Substitutions in a minibinder against an HTH marR-type domain-containing protein

Target, an HTH marR-type domain-containing protein: MRKRPLANLLYHIGKLENLLINQRLASINLRMTHAHVLRYIQKHPGCIQKEVADYLFYQPASFTNVVKLLEKRKMIERRSDPNNGLKKQLFLLPAGVEVLRQVNDAFEEVNQLVGTVDPDTLAKLEKISINLEKQI

Starting binder: MKESALEAFERIISLNKELIEELKADGGVSEEALRDEVKDSLSQVRDFYLLYSRNNPEKRPELESAFREFKREVERILS

Predicted structure:
């Protein structure tokens, strides 16, 4: 039997998840990158732009585009730190909170399509993820 | 009413055209940032063209026409 290497399978699954989520996000006029930024700010209100960009591995120009779009659509706001005007803190606005419900629904729908595996298999996948991250 | 593959693809196109247009209208945007957005937009639309064409071969001529029109629209936006 001719089976794919595990790395190829995981890469293919990742591509499919990306397409499925983006397909759903298009209904609310977002791409995956916008959704990731919104979700990060939800978990870390008042984070600075550098923290989000570093966490998501975004290039500075691409991240600036995402932040500007979300701000223009009134989904987030940038507040200057009174003690350091060069560091802009990011907060969700009501429109961003509302959009996030739909964003989270899109991710959850795809999560349900992927399904679950036994805890031992999940632990092995998590270990692979940790080991790969160390090689960056 | 159930959405057709072409309607779904046109929504992907509309999103990406809007992203480019919103960025271009922003007077503070660098040429590098605009080119990055165009590259990302073309990549996403191409990925969905391939997906929808594979899953809906009877719709391929219409999907291809929409993709070609998107590329022409992007060129107009950048000119």
């Amino acid at each position: 039997m001719r089976k794919r290497p595990l790395a190829n399978l995981l890469y293919h699954i990742g591509k499919l998840e990306n397409l499925l989520i983006n397909q759903r996000l298009a209904s609310i006029n977002l791409r995956m990158t916008h959704a990731h930024v919104l979700r990060y700010i939800q978990k870390h209100p008042g984070c600075i732009q550098k923290e989000v960009a570093d966490y998501l591995f975004y290039q500075p120009a691409s991240f600036t585009n995402v932040v500007k779009l979300l701000e223009k659509r009134k989904m987030i706001e940038r507040r200057s730190d009174p003690n350091n005007g060069l560091k802009k803190q990011l907060f969700l606005l009501p429109a961003g909170v509302e959009v996030l419900r739909q964003v989270n629904d899109a991710f959850e729908e795809v999560n349900q399509l992927v399904g679950t595996v036994d805890p031992d298999t999940l632990a092995k996948l998590e270990k692979i993820s940790i080991n790969l991250e160390k090689q960056i | 009413m159930k959405e057709s593959a072409l309607e779904a693809f046109e929504r992907i196109i509309s999103l990406n055209k809007e992203l480019i247009e919103e960025l271009k209208a922003d007077g503070g945007v660098s040429e590098e940032a605009l080119r990055d957005e165009v590259k990302d937009s073309l990549s996403q639309v191409r990925d969905f063209y391939l997906l929808y064409s594979r899953n809906n071969p009877e719709k391929r001529p219409e999907l291809e026409s929409a993709f070609r029109e998107f590329k022409r629209e992007v060129e107009r936006i950048l000119s």

All structures and outcomes here were computed rather than measured, and real binding may differ.

Mutant 1. F48Q replaced a phenylalanine in binder helix 2 that lay against target Leu19, Asn22 and Gln23. The substitution was predicted to be beneficial. Gln48 still packed against target Leu19 and Gln23, and it hydrogen bonded to Gln23 and the Leu19 backbone. Nearby, binder Ile12 came to rest on target Gln23, while binder Tyr52 lost its hydrogen bond to that residue. An amide probably suited this partly polar surface better than an aromatic ring. This mutant became the working design.

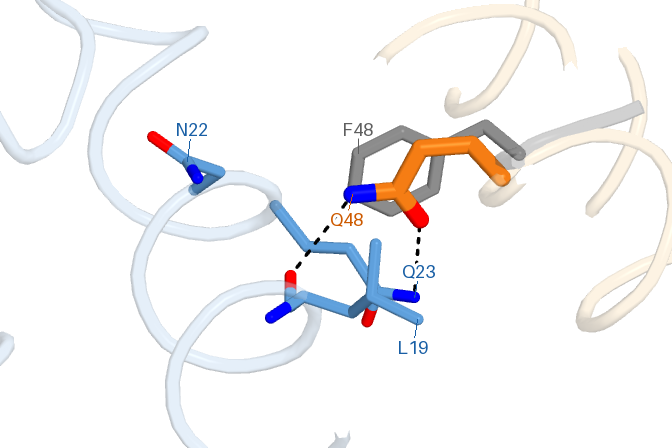
F48Q beside target Leu19, Asn22 and Gln23, with the old side chain in gray, the new one in orange and target residues in blue. Only one of the repeated predictions is pictured each time, with dashes for its possible hydrogen bonds; the text follows the consensus of the predictions, so the two can differ.

Mutant 2. Q44H altered the binder one turn earlier in helix 2, where Gln44 rested on target Asn22. It was computed to be strongly unfavorable. The binder could no longer be placed reliably on the target, so there were no new contacts to interpret. A rigid ring may have fitted poorly where a flexible side chain had been. The substitution was dropped.

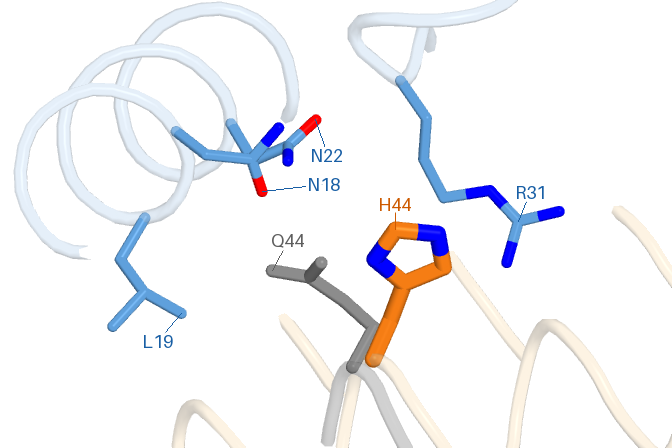
Q44H with target Asn18, Leu19, Asn22 and Arg31.

Mutant 3. Q44E exchanged the same glutamine, in contact with target Asn22, for an acid of nearly identical shape. The prediction found this helpful. Glu44 preserved the packing and added a hydrogen bond to target Asn22. A carboxylate is a strong acceptor, and the positive charge of nearby target Arg31 may also have favored it. Glu44 joined Gln48 in the working design.

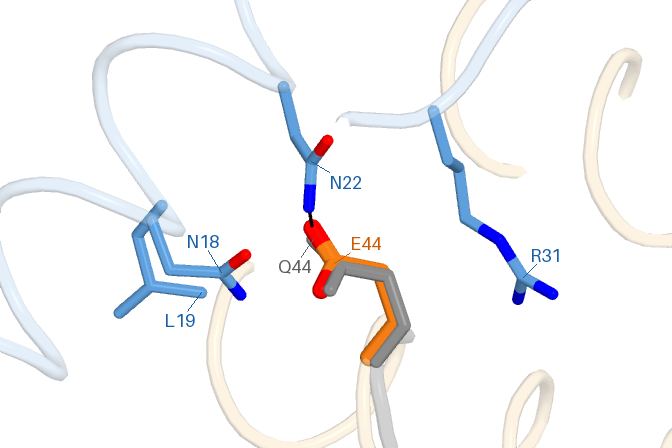
Q44E with target Asn18, Leu19, Asn22 and Arg31.

Mutant 4. D47E lengthened an aspartate in binder helix 2 that formed a salt bridge with target Lys15 and touched target Leu19. The change was predicted to be deleterious. Glu47 lay against both residues but made no salt bridge, which suggested that the extra methylene carried the charge out of position. Asp47 was retained.

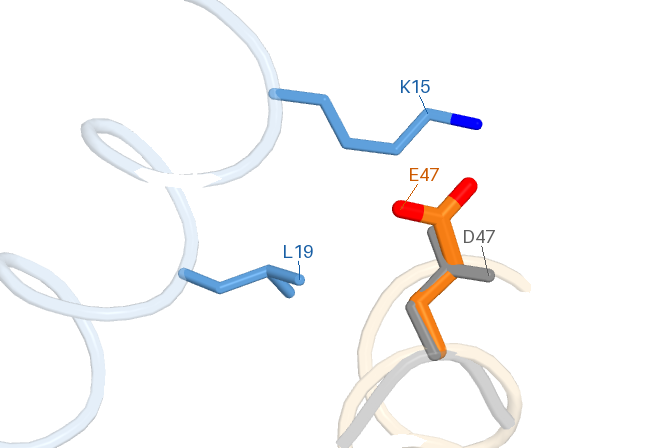
D47E next to target Lys15 and Leu19.

Mutant 5. L15S put a small polar residue into binder helix 1, where Leu15 had packed against target Ala26, Asn29 and Leu30. It was computed to be favorable. Ser15 reached only target Ala26, but contacts appeared elsewhere: binder Glu22 met target Leu69 and formed a backbone hydrogen bond with target Lys72, and binder Glu44 settled against target Arg31. Removing bulk may have let the surrounding surfaces fit together more closely. Ser15 was carried into the working design.

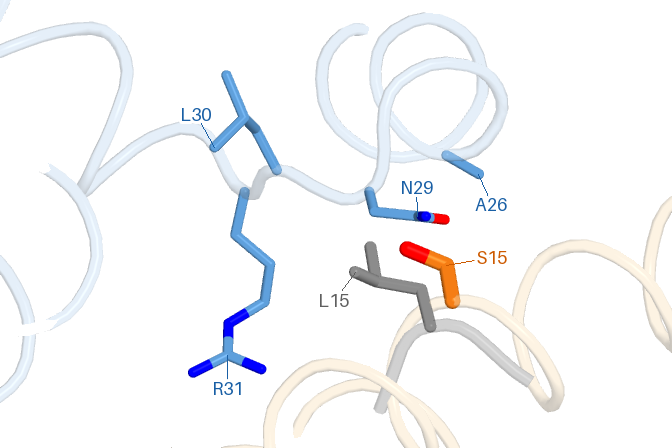
L15S among target Ala26, Asn29, Leu30 and Arg31.

Mutant 6. A8R introduced a long, charged side chain early in binder helix 1, where Ala8 had no consistent contact with the target. The predicted effect was neutral. Arg8 found no lasting partner either, presumably because this position lay outside the interface. The working design kept Ala8.

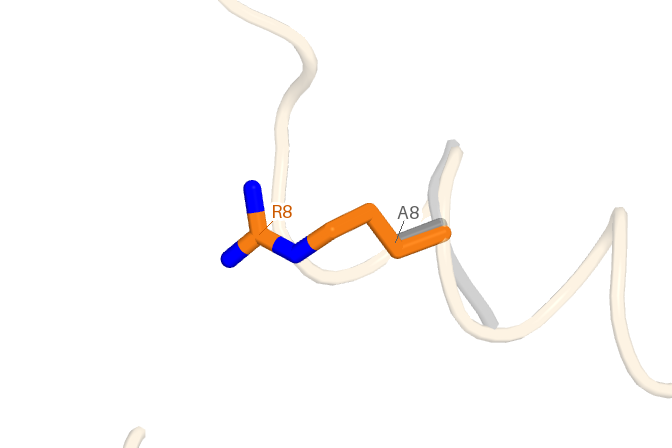
A8R, with no target residue near enough to be drawn.

Mutant 7. S15Y placed a large aromatic residue where binder Ser15 touched target Ala26. This was predicted to be severely harmful, and no dependable arrangement of the complex emerged. Crowding was a plausible cause, since serine, leucine and tyrosine fared progressively worse as size increased at this position. Ser15 stayed.

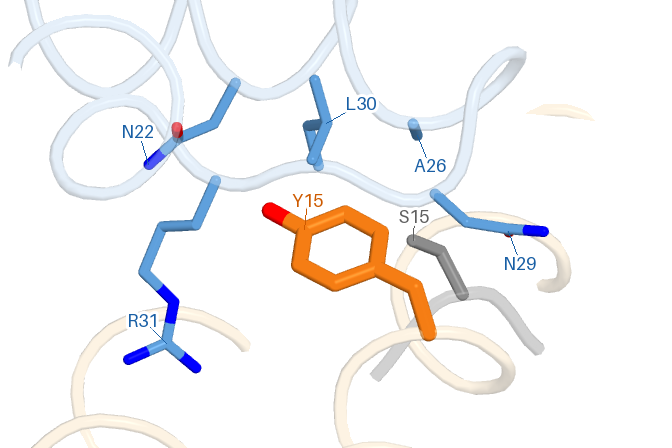
S15Y with target Asn22, Ala26, Asn29, Leu30 and Arg31.

Mutant 8. E37D shortened the glutamate in binder helix 2 that formed a salt bridge with target Arg31. The computed outcome was unfavorable. Asp37 maintained the bridge, and binder helix 1 gained contacts with target Asn29. However, binder Glu44 lost its packing against target Arg31, and binder Leu51 came away from target Leu19. Holding the bridge with a shorter side chain may have pulled helix 2 out of its preferred position. Glu37 was retained.

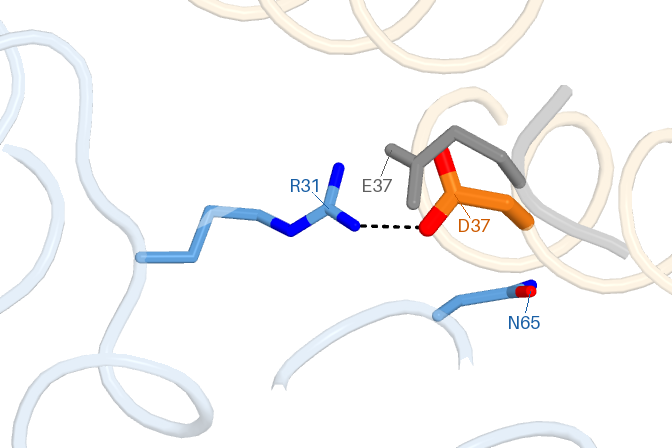
E37D near target Arg31 and Asn65.

Mutant 9. E37I replaced that same partner of target Arg31 with a branched hydrophobic residue. It was predicted to be highly deleterious. Ile37 leaned against target Asn65, and the salt bridge was gone. Also lost were the hydrogen bond from binder Ser41 to target Arg31 and the backbone hydrogen bond between binder Ala33 and target Asn65. New hydrogen bonds from binder Ser15 and Glu18 to target Asn29 did not compensate. Together with E37D, this suggested that both charge and reach mattered here. The working design was unchanged.

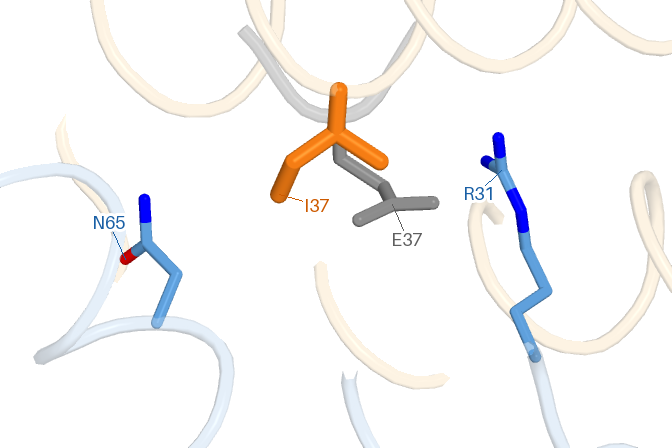
E37I near target Arg31 and Asn65.

Mutant 10. L19I moved the branch point of binder Leu19, a helix 1 residue that lay against target Arg31 and His34. The prediction was beneficial. Ile19 packed instead against target Asn29 and Leu69. Further along the binder, Leu23 gained contact with target Lys68 and Leu69, and Asp26 formed a backbone hydrogen bond with target Lys72. Because size and hydrophobicity hardly changed, shape was the likely reason, seating the end of helix 1 more snugly against the target. Ile19 entered the working design.

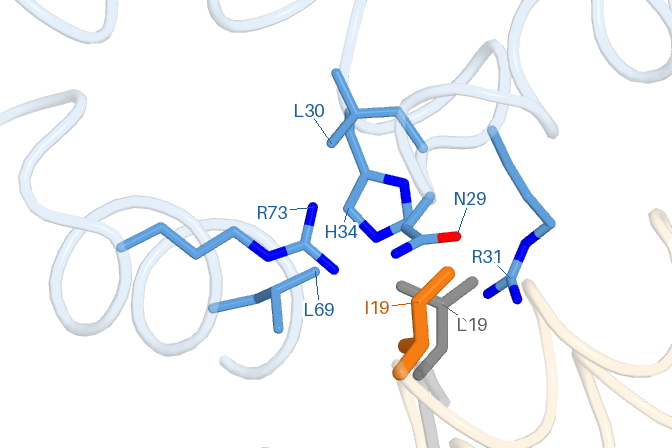
Binder L19I among target Asn29, Leu30, Arg31, His34, Leu69 and Arg73.

Mutant 11. R11Y changed an arginine in binder helix 1 that lay across target Ala26 and Ser27. It was computed to be unfavorable. Tyr11 only grazed target Ala26, although binder Ile19 picked up a contact with target Arg31. The stiff ring probably could not follow the surface as the flexible arginine had. Arg11 was kept.

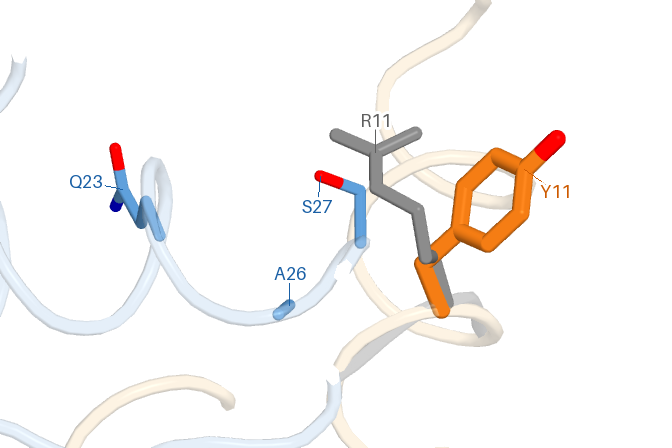
R11Y beside target Gln23, Ala26 and Ser27.

Mutant 12. R11L put an uncharged aliphatic residue in place of the same arginine over target Ala26 and Ser27. This substitution was predicted to be harmless. Leu11 preserved both contacts, and binder Ile19 again touched target Arg31. The comparison with tyrosine implied that packing mattered more than charge at this position. With no clear gain, the working design kept Arg11.

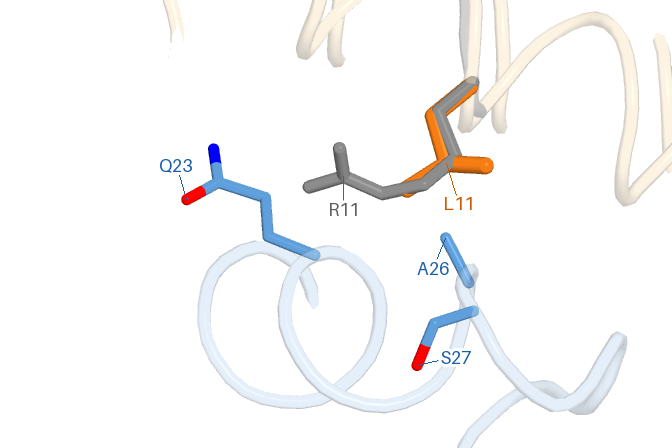
R11L beside target Gln23, Ala26 and Ser27.

Mutant 13. D47I removed the charge from binder Asp47, which packed against target Lys15 and Leu19 and formed a salt bridge with the lysine. The predicted effect was harmful. Ile47 held on to target Leu19 alone, and added packing between binder Gln48 and target Gln23 did not offset the change. Both replacements at position 47 had lost the salt bridge, making that the likely common cause. Asp47 remained.

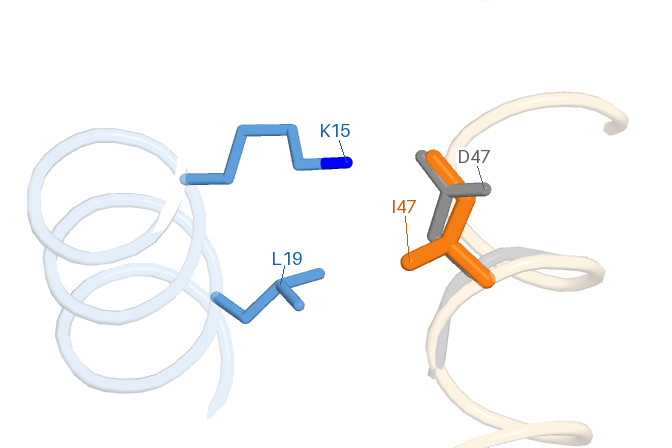
D47I next to target Lys15 and Leu19.

Mutant 14. D36A trimmed an aspartate in binder helix 2 that rested on target Ala61. It was predicted to be neutral. Ala36 made only glancing contact with target Ala61 and Asn65, so the aspartate's packing and charge had apparently contributed little. The substitution was not adopted.

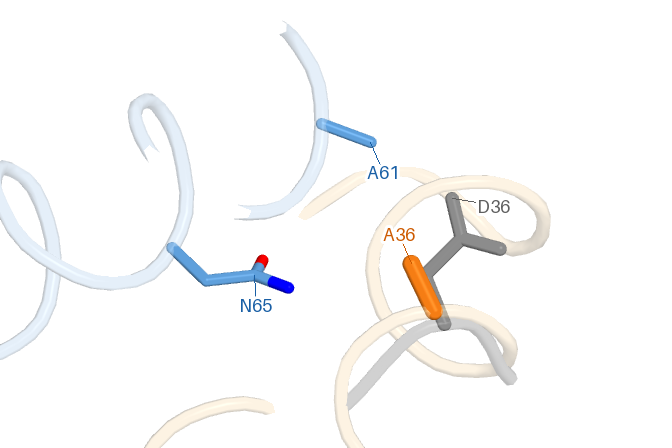
D36A with target Ala61 and Asn65.

Mutant 15. I12V took one carbon from binder Ile12, in helix 1, which sat against target Gln23. The computed result was neither favorable nor unfavorable. Val12 just brushed target Gln23 and Ala26, while binder Gln48 gained packing against target Gln23, perhaps making up the difference. Ile12 stayed in the working design.

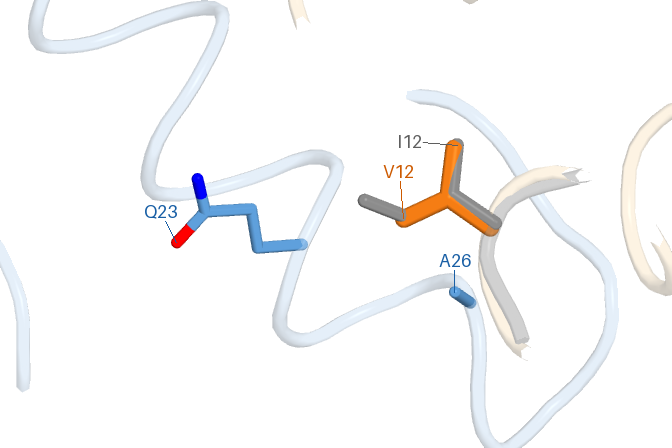
I12V with target Gln23 and Ala26.

Mutant 16. A33S added a hydroxyl to binder Ala33, a helix 2 residue joined to target Asn65 by a backbone hydrogen bond. The prediction was neutral. Ser33 made the same bond, consistent with an interaction that depended little on which small side chain was present. Ala33 was retained.

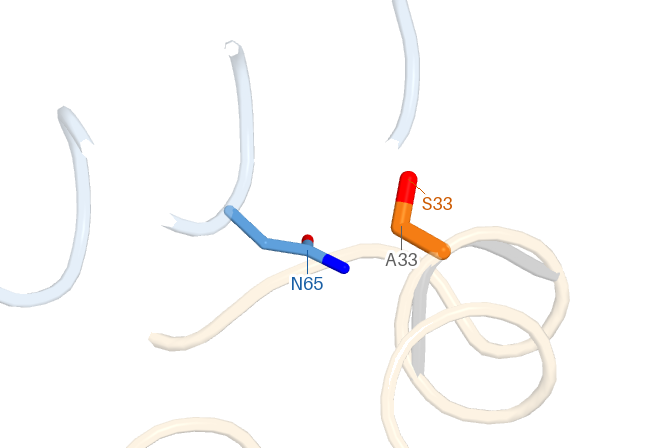
A33S beside target Asn65.

The best design overall was mutant 10, which carried F48Q, Q44E, L15S and L19I. It was computed to be far more favorable than the starting binder, and its interface was predicted with confidence.

Final binder: MKESALEAFERIISSNKEIIEELKADGGVSEEALRDEVKDSLSEVRDQYLLYSRNNPEKRPELESAFREFKREVERILS

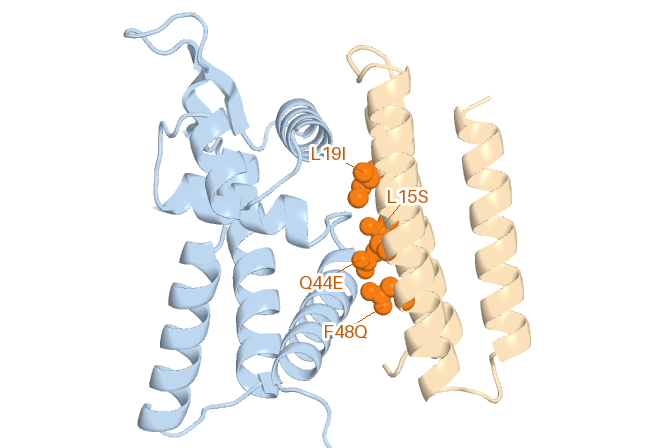
The whole final complex, with the target in pale blue, the binder in pale orange and the side chains that differ from the start as orange spheres.

Against this target, the predictions favored polar side chains of well-matched length along binder helix 2. Glu37 formed a salt bridge with target Arg31, which also hydrogen bonded to binder Asn16 and Ser41. Binder Glu44 hydrogen bonded to target Asn18 and Asn22, binder Asp47 paired with target Lys15, and binder Gln48 bonded to target Gln23 and the backbone of target Leu19. The two acids were not interchangeable: binder position 37 did best with glutamate and position 47 with aspartate.

Along binder helix 1, the predictions appeared to favor fit over bulk. That meant a small residue at 15 beside target Ala26, isoleucine at 19 against target Asn29 and Leu69, and a side chain at 11, such as arginine or leucine, able to lie across target Ala26 and Ser27. Binder positions 8, 12, 33 and 36 each tolerated the one substitution tried. The changes most strongly disfavored were histidine at 44, tyrosine at 15 and isoleucine at 37, followed by tyrosine at 11, a shorter acid at 37 and replacements at 47 that gave up the salt bridge to target Lys15.